Substitutions in an antibody Fv against serine acetyltransferase

The target is a bacterial serine acetyltransferase: MTSRKVGESFLFDVREDMRLILSYEGRSMDAKNILWAILACDAYMLLFTFRLRMLCKKYRIPFLNRLLRMFQTVFYAIELGNGIHLDHGVYFVHTLGTVVGGDARIGEGCVFFGNNTIGAARFQGSPVLERHVVIGAGVRVIGKINIGEESYLGANAVVVDDIPADWSTPPSFTASLGIP

The starting heavy and light chains, each numbered sequentially, are: VH: EVQLQESGPSLVKPSQTLSLTCSVTGDSIAYRKWSWIRKFPGNKLEYMGYINLLGSTFYHPSLKSRISITRDTSKNQYYLQLNSVTTEDTATYYCASHSFAVWGAGTTVTVSS VL: DIVLTQSPATLSVTPGDSVSLSCRASQSVGSYFHWYQQKSHESPRLLIKYATTLESGIPSRFSGSGSGTDFTLSINSVETEDFGMYFCQQLYSQNPTFGGGTKLEIK

Backbone model:
């Protein structure tokens, strides 16, 4: 198994995103399913356009970056900030009403159920979500906090403190837990 | 507190299908990944696969042709089905959360004529 | 597949001794690495997650170190309840693999 960091190779990034998104959908990596991802899978195409934005940022093509951001806002109703980091296979199940801002870092295979806010508290830094975190519909994750691997954030939870790995929050939870 | 418990037959004849159930309490299976692992005689552990929150599966390549992992969210259970078993499939079978922080107690299945 | 090689296969010690168990991965797994204890007739028990983080409820005499390919589980002053099997696991790949185990037994 070959492993690379996001941003080292555009072709690797978009292929790895495809593989992981297809896997979420129970689809093998073949020509029929690749075509399906391109033509019918909003989650993949959103992520692909984000990879293009990062490429535009790397090669200093600001007008195309702005156009791609406007495309995402118009067609997916999502705001993905210029400073964020998305690892491979981040899955936006529903894109509508989601904002990921600041310098937030989103781990491999995190799943967003929609209408989410992942953002910095002013002057305090941005969240880090470890891999395979599930973000329920309406969840807000705010501040310089870490959300541990495989955690589930229940619908409409407001999370302002660290969450350990393999933890589940109830719906409408406001996190202020000191986890030992 | 999350708890997992395996159930199913303790003896299966060669060429038959092994079917196991994992009952989960303390969490909803709809929103997390859930795994099956087995331990052979001689203490060798083998990861078998998982089912994710979308109902999609991953299977160990050596088992891919024979294995099926499914779930029933209304019963809060997920299932292992292993087709065409041989004596080499004799093992203790565990269900576990994908983070492997919580394991079931295990169920020993013997494949014998 | 990522192969994990544990050594030694068996380690015989007297209670009170301090020991180290080794696990080597065939390729880098970063910090996606766990240690387990399994006593007779029990399911595996997670001890150390992400190479160095002690799982809640595990005595502080256990510690983990390493990253990449070489990992060590240390037990400071072994107690009688610590005897049993110890397994390492990588979670870097989609196919998590386990080491062959180290048996910790009374001398």
């Amino acid at each position: 198994m070959t492993s690379r960091k996001v941003g080292e190779s555009f072709l690797f990034d978009v292929r790895e995103d495809m593989r992981l998104i297809l896997s979420y959908e129970g689809r093998s990596m073949d020509a029929k399913n690749i075509l399906w991802a391109i033509l019918a899978c909003d989650a993949y195409m959103l992520l692909f356009t984000f990879r293009l934005r990062m490429l535009c940022k790397k090669y200093r093509i600001p007008f195309l970056n702005r156009l791609l951001r406007m495309f995402q806002t118009v067609f997916y109703a999502i705001e993905l900030g210029n400073g964020i980091h998305l690892d491979h296979g981040v899955y936006f199940v529903h894109t509508l009403g989601t904002v990921v801002g600041g310098d937030a870092r989103i781990g491999e295979g995190c799943v967003f159920f929609g209408n989410n806010t992942i953002g910095a508290a002013r002057f305090q830094g941005s969240p880090v979500l470890e891999r395979h975190v599930v973000i329920g519909a309406g969840v807000r994750v705010i501040g310089k906090i870490n959300i541990g691997e495989e955690s589930y954030l229940g619908a409409n939870a407001v999370v302002v403190d660290d969450i350990p790995a393999d933890w589940s929050t109830p719906p409408s939870f406001t996190a202020s837990l000191g986890i030992p | 507190e999350v708890q997992l418990q395996e159930s199913g037959p303790s003896l299966v004849k060669p060429s038959q299908t092994l079917s196991l159930t994992c009952s989960v309490t303390g969490d909803s299976i709809a929103y997390r990944k859930w795994s099956w692992i087995r331990k052979f005689p001689g203490n060798k552990l083998e990861y078998m696969g998982y089912i994710n929150l979308l109902g999609s599966t991953f299977y160990h390549p050596s088992l891919k042709s024979r294995i099926s992992i499914t779930r029933d969210t209304s019963k809060n259970q997920y299932y292992l089905q292993l087709n065409s078993v041989t004596t080499e499939d004799t093992a203790t079978y565990y269900c576990a959360s994908h983070s492997f922080a919580v394991w079931g107690a295990g169920t020993t299945v013997t494949v014998s004529s | 597949d990522i192969v994990l090689t544990q050594s030694p296969a068996t380690l015989s010690v007297t209670p009170g001794d301090s020991v180290s168990l080794s696990c080597r991965a065939s390729q880098s797994v970063g910090s996606y690495f766990h240690w387990y204890q399994q006593k007779s007739h029990e399911s595996p028990r997670l001890l150390i997650k992400y190479a160095t983080t002690l799982e809640s409820g595990i005595p502080s005499r256990f510690s983990g170190s390493g990253s990449g390919t070489d990992f060590t589980l240390s037990i400071n002053s072994v107690e009688t309840e610590d005897f049993g099997m110890y397994f390492c696991q990588q979670l870097y790949s989609q196919n998590p693999t386990f080491g062959g185990g180290t048996k910790l037994e009374i001398k």

All structures here are computed, and the effect of each substitution is inferred from those models rather than measured.

1. Heavy Phe100, in CDR-H3, has no stable contact with the target. Does F100Y make predicted binding tighter, looser or the same? Looser. The variant cannot be placed on the target with confidence, so the starting sequence remains the working design. Tyrosine adds only a hydroxyl, which may be unwelcome where the ring sits within the antibody, but no target contact explains the loss.

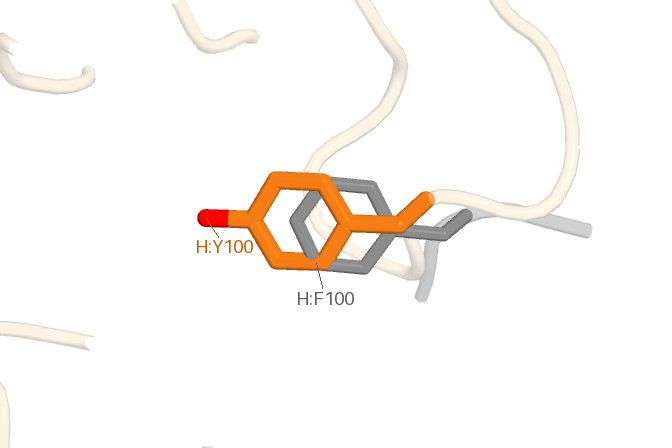
Heavy F100Y, with no target residue near enough to draw; close-ups show the old side chain in gray, the new in orange and target residues in blue. The close-ups each come from a single predicted structure, whose polar contacts are dashed; only those that persist from model to model count as bonds in the text.

2. Heavy Ser56, in CDR-H2, rests against target Tyr24 and hydrogen-bonds to the backbone of Tyr24 and Gly26. In which direction does S56Q push predicted binding? Downward, and it is dropped. The model finds no reliable pose. Serine reaches a backbone from close range, and the longer glutamine probably cannot do so in the same space.

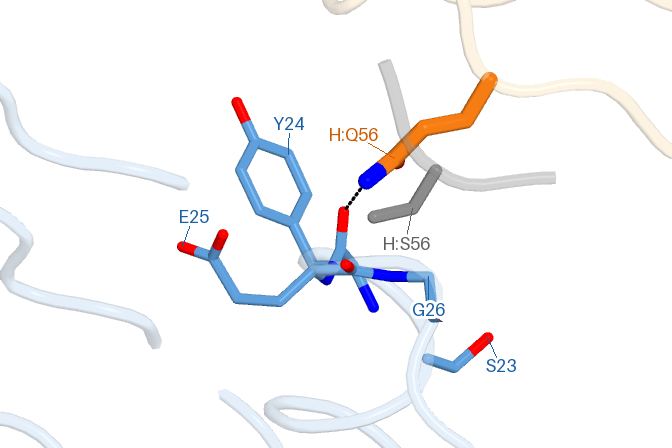
Heavy S56Q beside target Ser23, Tyr24, Glu25 and Gly26.

3. Light Gln27, in CDR-L1, only grazes target Met1. Does Q27I help or harm binding in the model? It harms, leaving the pose uncertain, and Gln27 stays. A branched, nonpolar side chain may suit this loop poorly, though so faint a contact says little about the cause.

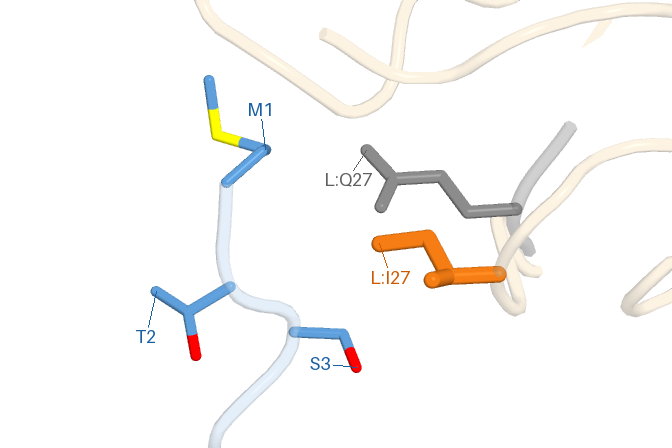
Light Q27I near target Met1, Thr2 and Ser3.

4. This step combines heavy R32F/S56Q/A101Y with light Q27W. Heavy Arg32, in CDR-H1, forms a salt bridge with target Asp166 and a hydrogen bond with Ser168. Heavy Ala101 brushes Asp166, while heavy Ser56 and light Gln27 sit as described above. Would the set make the predicted binder better or worse? Worse, with no dependable pose, and the working design is unchanged. Phenylalanine cannot replace arginine's charge pairing, but S56Q is already unfavorable alone, so the blame cannot be apportioned.

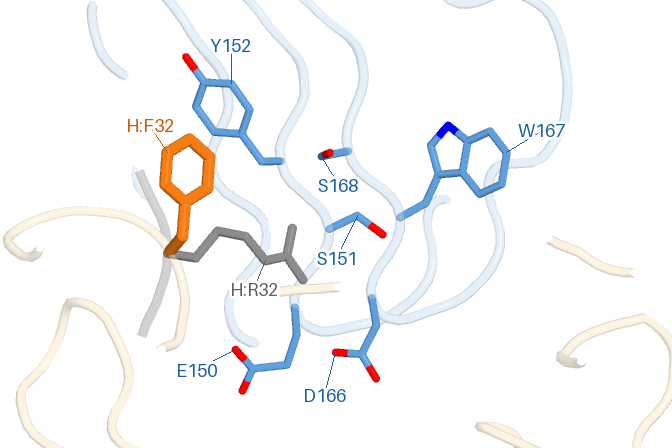
Heavy R32F among target Glu150, Tyr152, Asp166 and Ser168.

5. Heavy Ala101, in CDR-H3, lies at the fringe of target Asp166. What impact does A101S alone have on computed binding strength? It increases greatly, and the variant becomes the working design. Ser101 has no lasting target contact itself, but the pose shifts. Heavy Asn52 gains a hydrogen bond to the backbone of target Tyr24, light Tyr32 gains one to Glu108, and light Tyr50 settles against Arg131. In exchange, heavy Ser99 stops packing against Asp166, and the hydrogen bonds from light Tyr50 to Glu149 and from the light Leu91 backbone to Arg131 disappear. The benefit seems indirect, perhaps through the new hydroxyl's influence on the loop's shape.

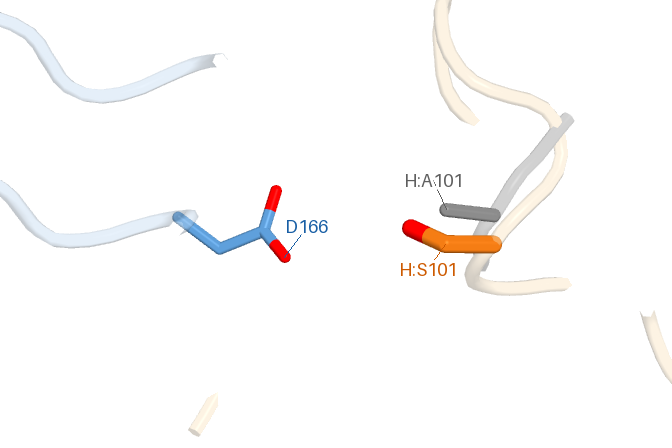
Heavy A101S near target Asp166, with the old binder overlaid on the new pose.

6. Heavy Leu54, in CDR-H2, nestles against target Tyr24, Tyr91 and Phe113. Is the L54W variant predicted to be a poorer binder than the working design? Yes, far poorer, and leucine is retained. No convincing pose emerges. This aromatic patch suits a hydrophobic partner, but tryptophan's rigid double ring is probably too large for the space leucine fills.

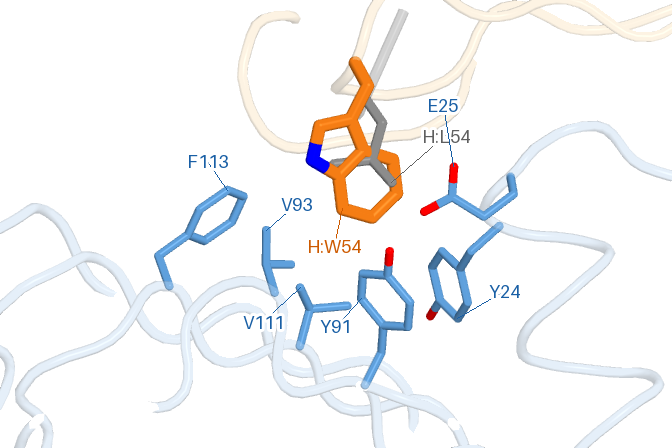
Heavy L54W overlaid on the earlier pose, among target Tyr24, Tyr91, Val93 and Phe113.

7. Heavy His98, in CDR-H3, lies against target Glu150, and light Gln94, in CDR-L3, skims Ser23 and Gly26 to Ser28. With heavy H98Q and light Q94P together, is modelled binding tighter, looser or the same? Tighter, and both are carried forward. Gln98 keeps the contact with Glu150, while Pro94 just reaches Ser28. Glutamine may adapt better to the acidic side chain, or proline may steady its loop, but neither is tested alone.

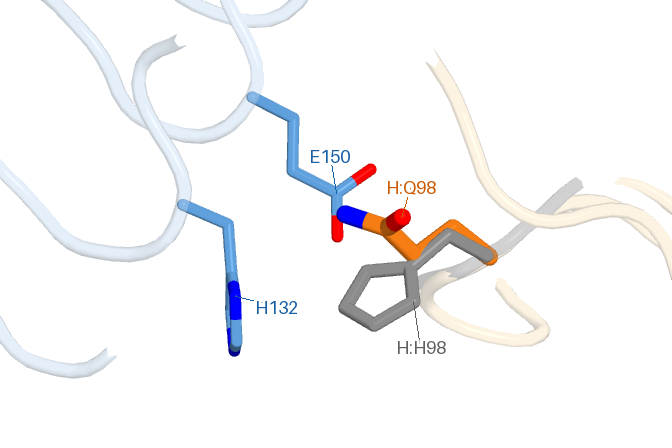
Heavy H98Q beside target His132 and Glu150.

8. Light Pro96, in CDR-L3, makes no consistent contact with the target. Which way does P96Q move predicted binding? Upward, so it joins the working design. Gln96 does not engage the target either, and the contacts leave the gain unexplained. This part of the loop commonly meets the heavy chain, so an internal adjustment is possible.

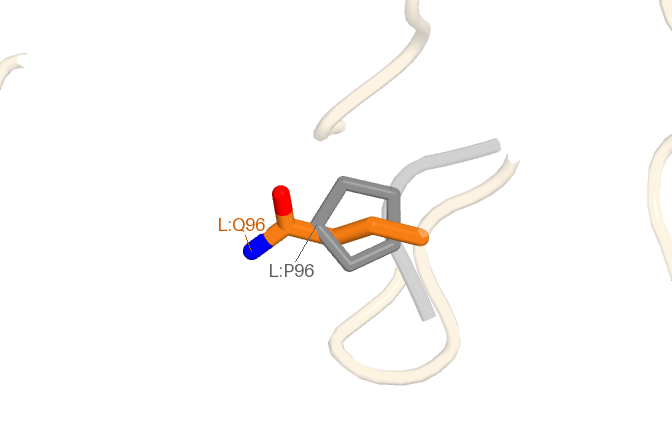
Light P96Q, with no target residue close enough to show.

9. Heavy Ser28, in CDR-H1, has no regular target partner, and light Gly30, in CDR-L1, lightly touches target Met1 and Ser3. Do heavy S28N and light G30L help or harm predicted binding? Neither, really, and the working design stands. Asn28 remains without a partner, while Leu30 now leans on target Phe12. Leucine is a natural match for an aromatic ring, yet the pair of substitutions brings no net gain.

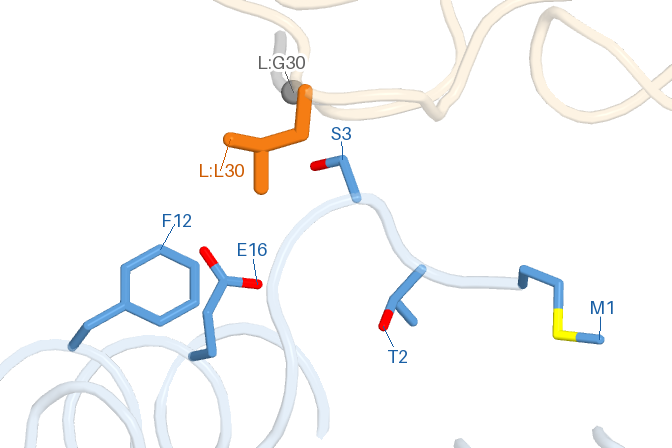
Light G30L with target Met1, Ser3, Phe12 and Glu16.

10. Heavy S28N returns, this time with light G30L/E55M/S93D. Light Glu55, in CDR-L2, and light Ser93, in CDR-L3, both lack stable target contacts. Would this combination be expected to bind better or worse? Better, and all four substitutions enter the working design. Leu30 again meets target Phe12, while Asn28, Met55 and Asp93 find no steady partner. Light Tyr92 gains a hydrogen bond to target Arg19, and heavy Asp27 loses one to Ser168. Comparison with step 9 points to E55M, S93D or both, possibly in concert with the other two. Asp93 might help position neighboring Tyr92.

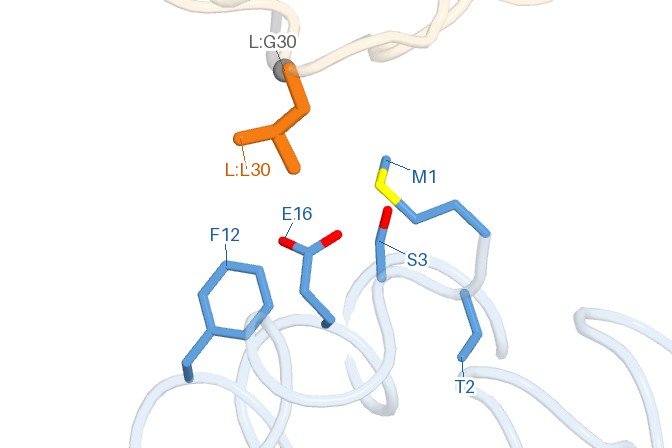
Light G30L in the combined variant, near target Met1, Ser3, Phe12 and Glu16.

11. Light Lys49, a framework residue, forms a salt bridge with target Glu149. How does K49M affect computed binding strength? It decreases, and lysine stays. Met49 lies against Glu150 instead. Heavy Ser56 gains a hydrogen bond to the Glu25 backbone, and heavy Ser99 and Ser101 bond to Asp166, but heavy Leu54 loses its packing with Phe113 and light Leu30 with Phe12. Methionine has roughly lysine's shape without its charge, so the lost salt bridge and hydrophobic contacts probably outweigh the new hydrogen bonds.

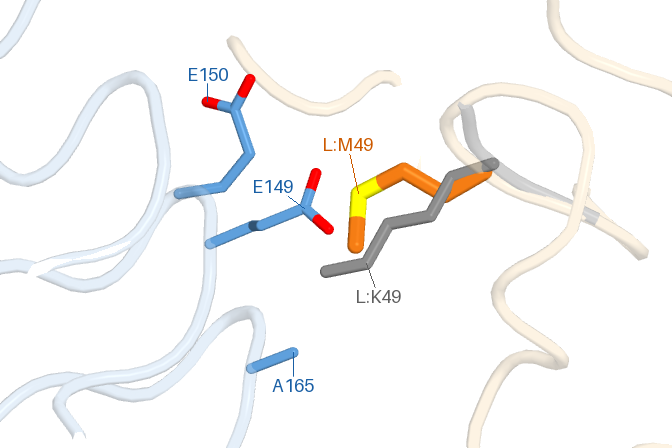
Light K49M near target Glu149, Glu150 and Ala165, with the old binder overlaid on the new pose.

12. Heavy Ser99, in CDR-H3, has only a glancing contact with target Glu150. Is S99N a poorer binder than the working design in the prediction? No, it is about equivalent, and is not adopted. Asn99 brushes Glu150 and Asp166 without firmly engaging either, which may be why the two small polar residues serve equally well.

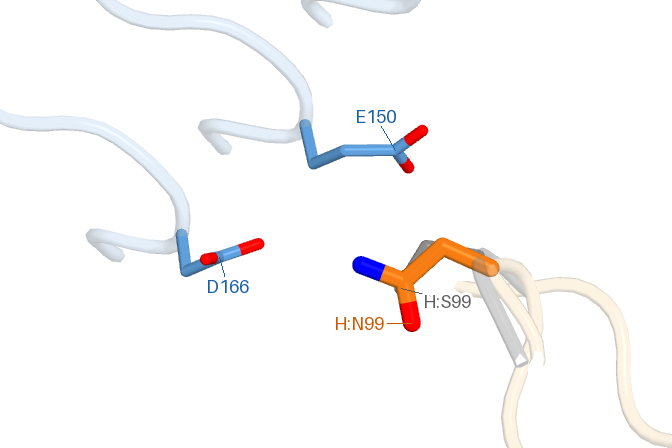
Heavy S99N beside target Glu150 and Asp166.

13. Heavy Asp27, in CDR-H1, now sits just within reach of target Ser168. Does D27L leave predicted binding tighter, looser or the same? About the same, so Asp27 remains. Leu27 has no persistent target contact, but heavy Arg32 gains salt bridges with Glu150 and Asp166. Removing a nearby negative charge may free the arginine, although the new pairings yield no overall advantage.

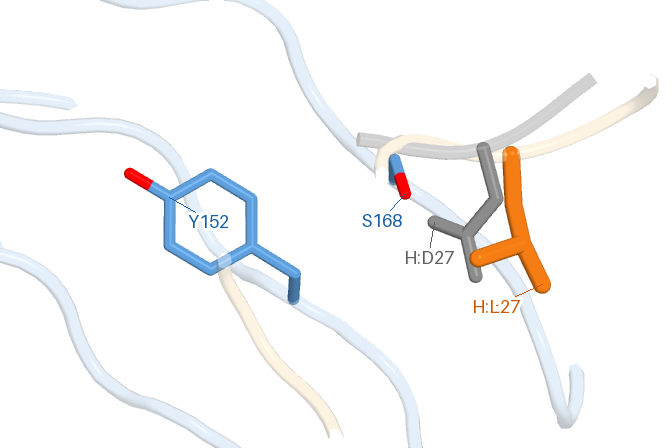
Heavy D27L near target Tyr152 and Ser168.

14. In the working design, heavy Arg32 hydrogen-bonds to the backbone of target Glu150. In which direction does R32N push modelled binding? Downward, and arginine is kept. Asn32 holds no contact with the target. It is probably too short to reach the backbone, and it offers no positive charge to this acidic region.

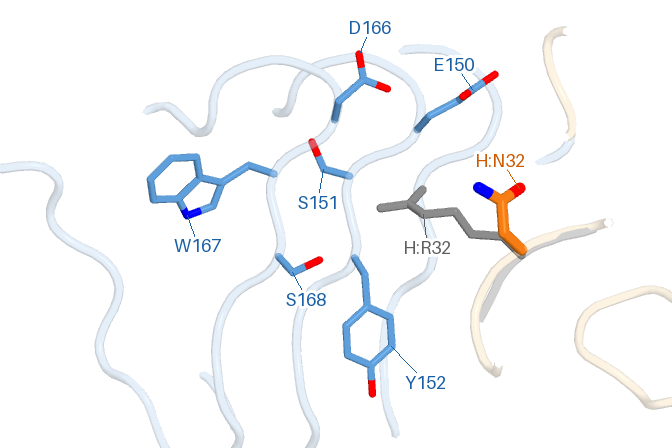
Heavy R32N with target Glu150, Tyr152, Asp166 and Ser168.

The best design is the one from step 10, carrying heavy S28N/H98Q/A101S and light G30L/E55M/S93D/Q94P/P96Q. It has a confidently modelled interface and is predicted to bind far better than the start.

Its sequences are: VH: EVQLQESGPSLVKPSQTLSLTCSVTGDNIAYRKWSWIRKFPGNKLEYMGYINLLGSTFYHPSLKSRISITRDTSKNQYYLQLNSVTTEDTATYYCASQSFSVWGAGTTVTVSS VL: DIVLTQSPATLSVTPGDSVSLSCRASQSVLSYFHWYQQKSHESPRLLIKYATTLMSGIPSRFSGSGSGTDFTLSINSVETEDFGMYFCQQLYDPNQTFGGGTKLEIK

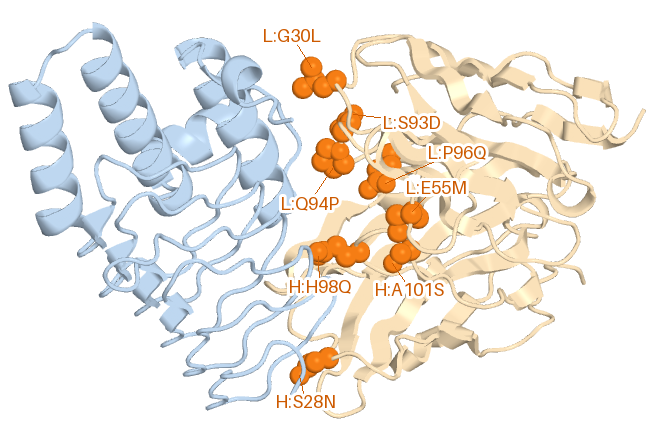
The final complex, with the target in pale blue, the binder in pale orange and side chains that differ from the start as orange spheres.

Against this target, the predictions favor medium-sized hydrophobic side chains at heavy 53 and 54, where leucines cover target Tyr24, Tyr91, Val93, Phe113 and Val134. Beside them, heavy Tyr50 and Asn52 hydrogen-bond to the backbone of Ser23 and Tyr24, and a small residue suits heavy 56. Long, positive side chains are preferred at the acidic edge, with light Lys49 facing Glu149 and heavy Arg32 facing Glu150.

Tyrosines supply much of the remaining modelled interface, though none is varied here. Heavy Tyr31 meets target Tyr152, light Tyr32 meets Arg19 and Glu108, light Tyr50 meets Arg131, and light Tyr92 meets Glu16 and Arg19. Positions with little direct contact also matter, with serine favored at heavy 101 and glutamine at light 96. The predictions argue against tryptophan at heavy 54, glutamine at heavy 56, tyrosine at heavy 100, isoleucine at light 27, and giving up the charged side chain at heavy 32 or light 49.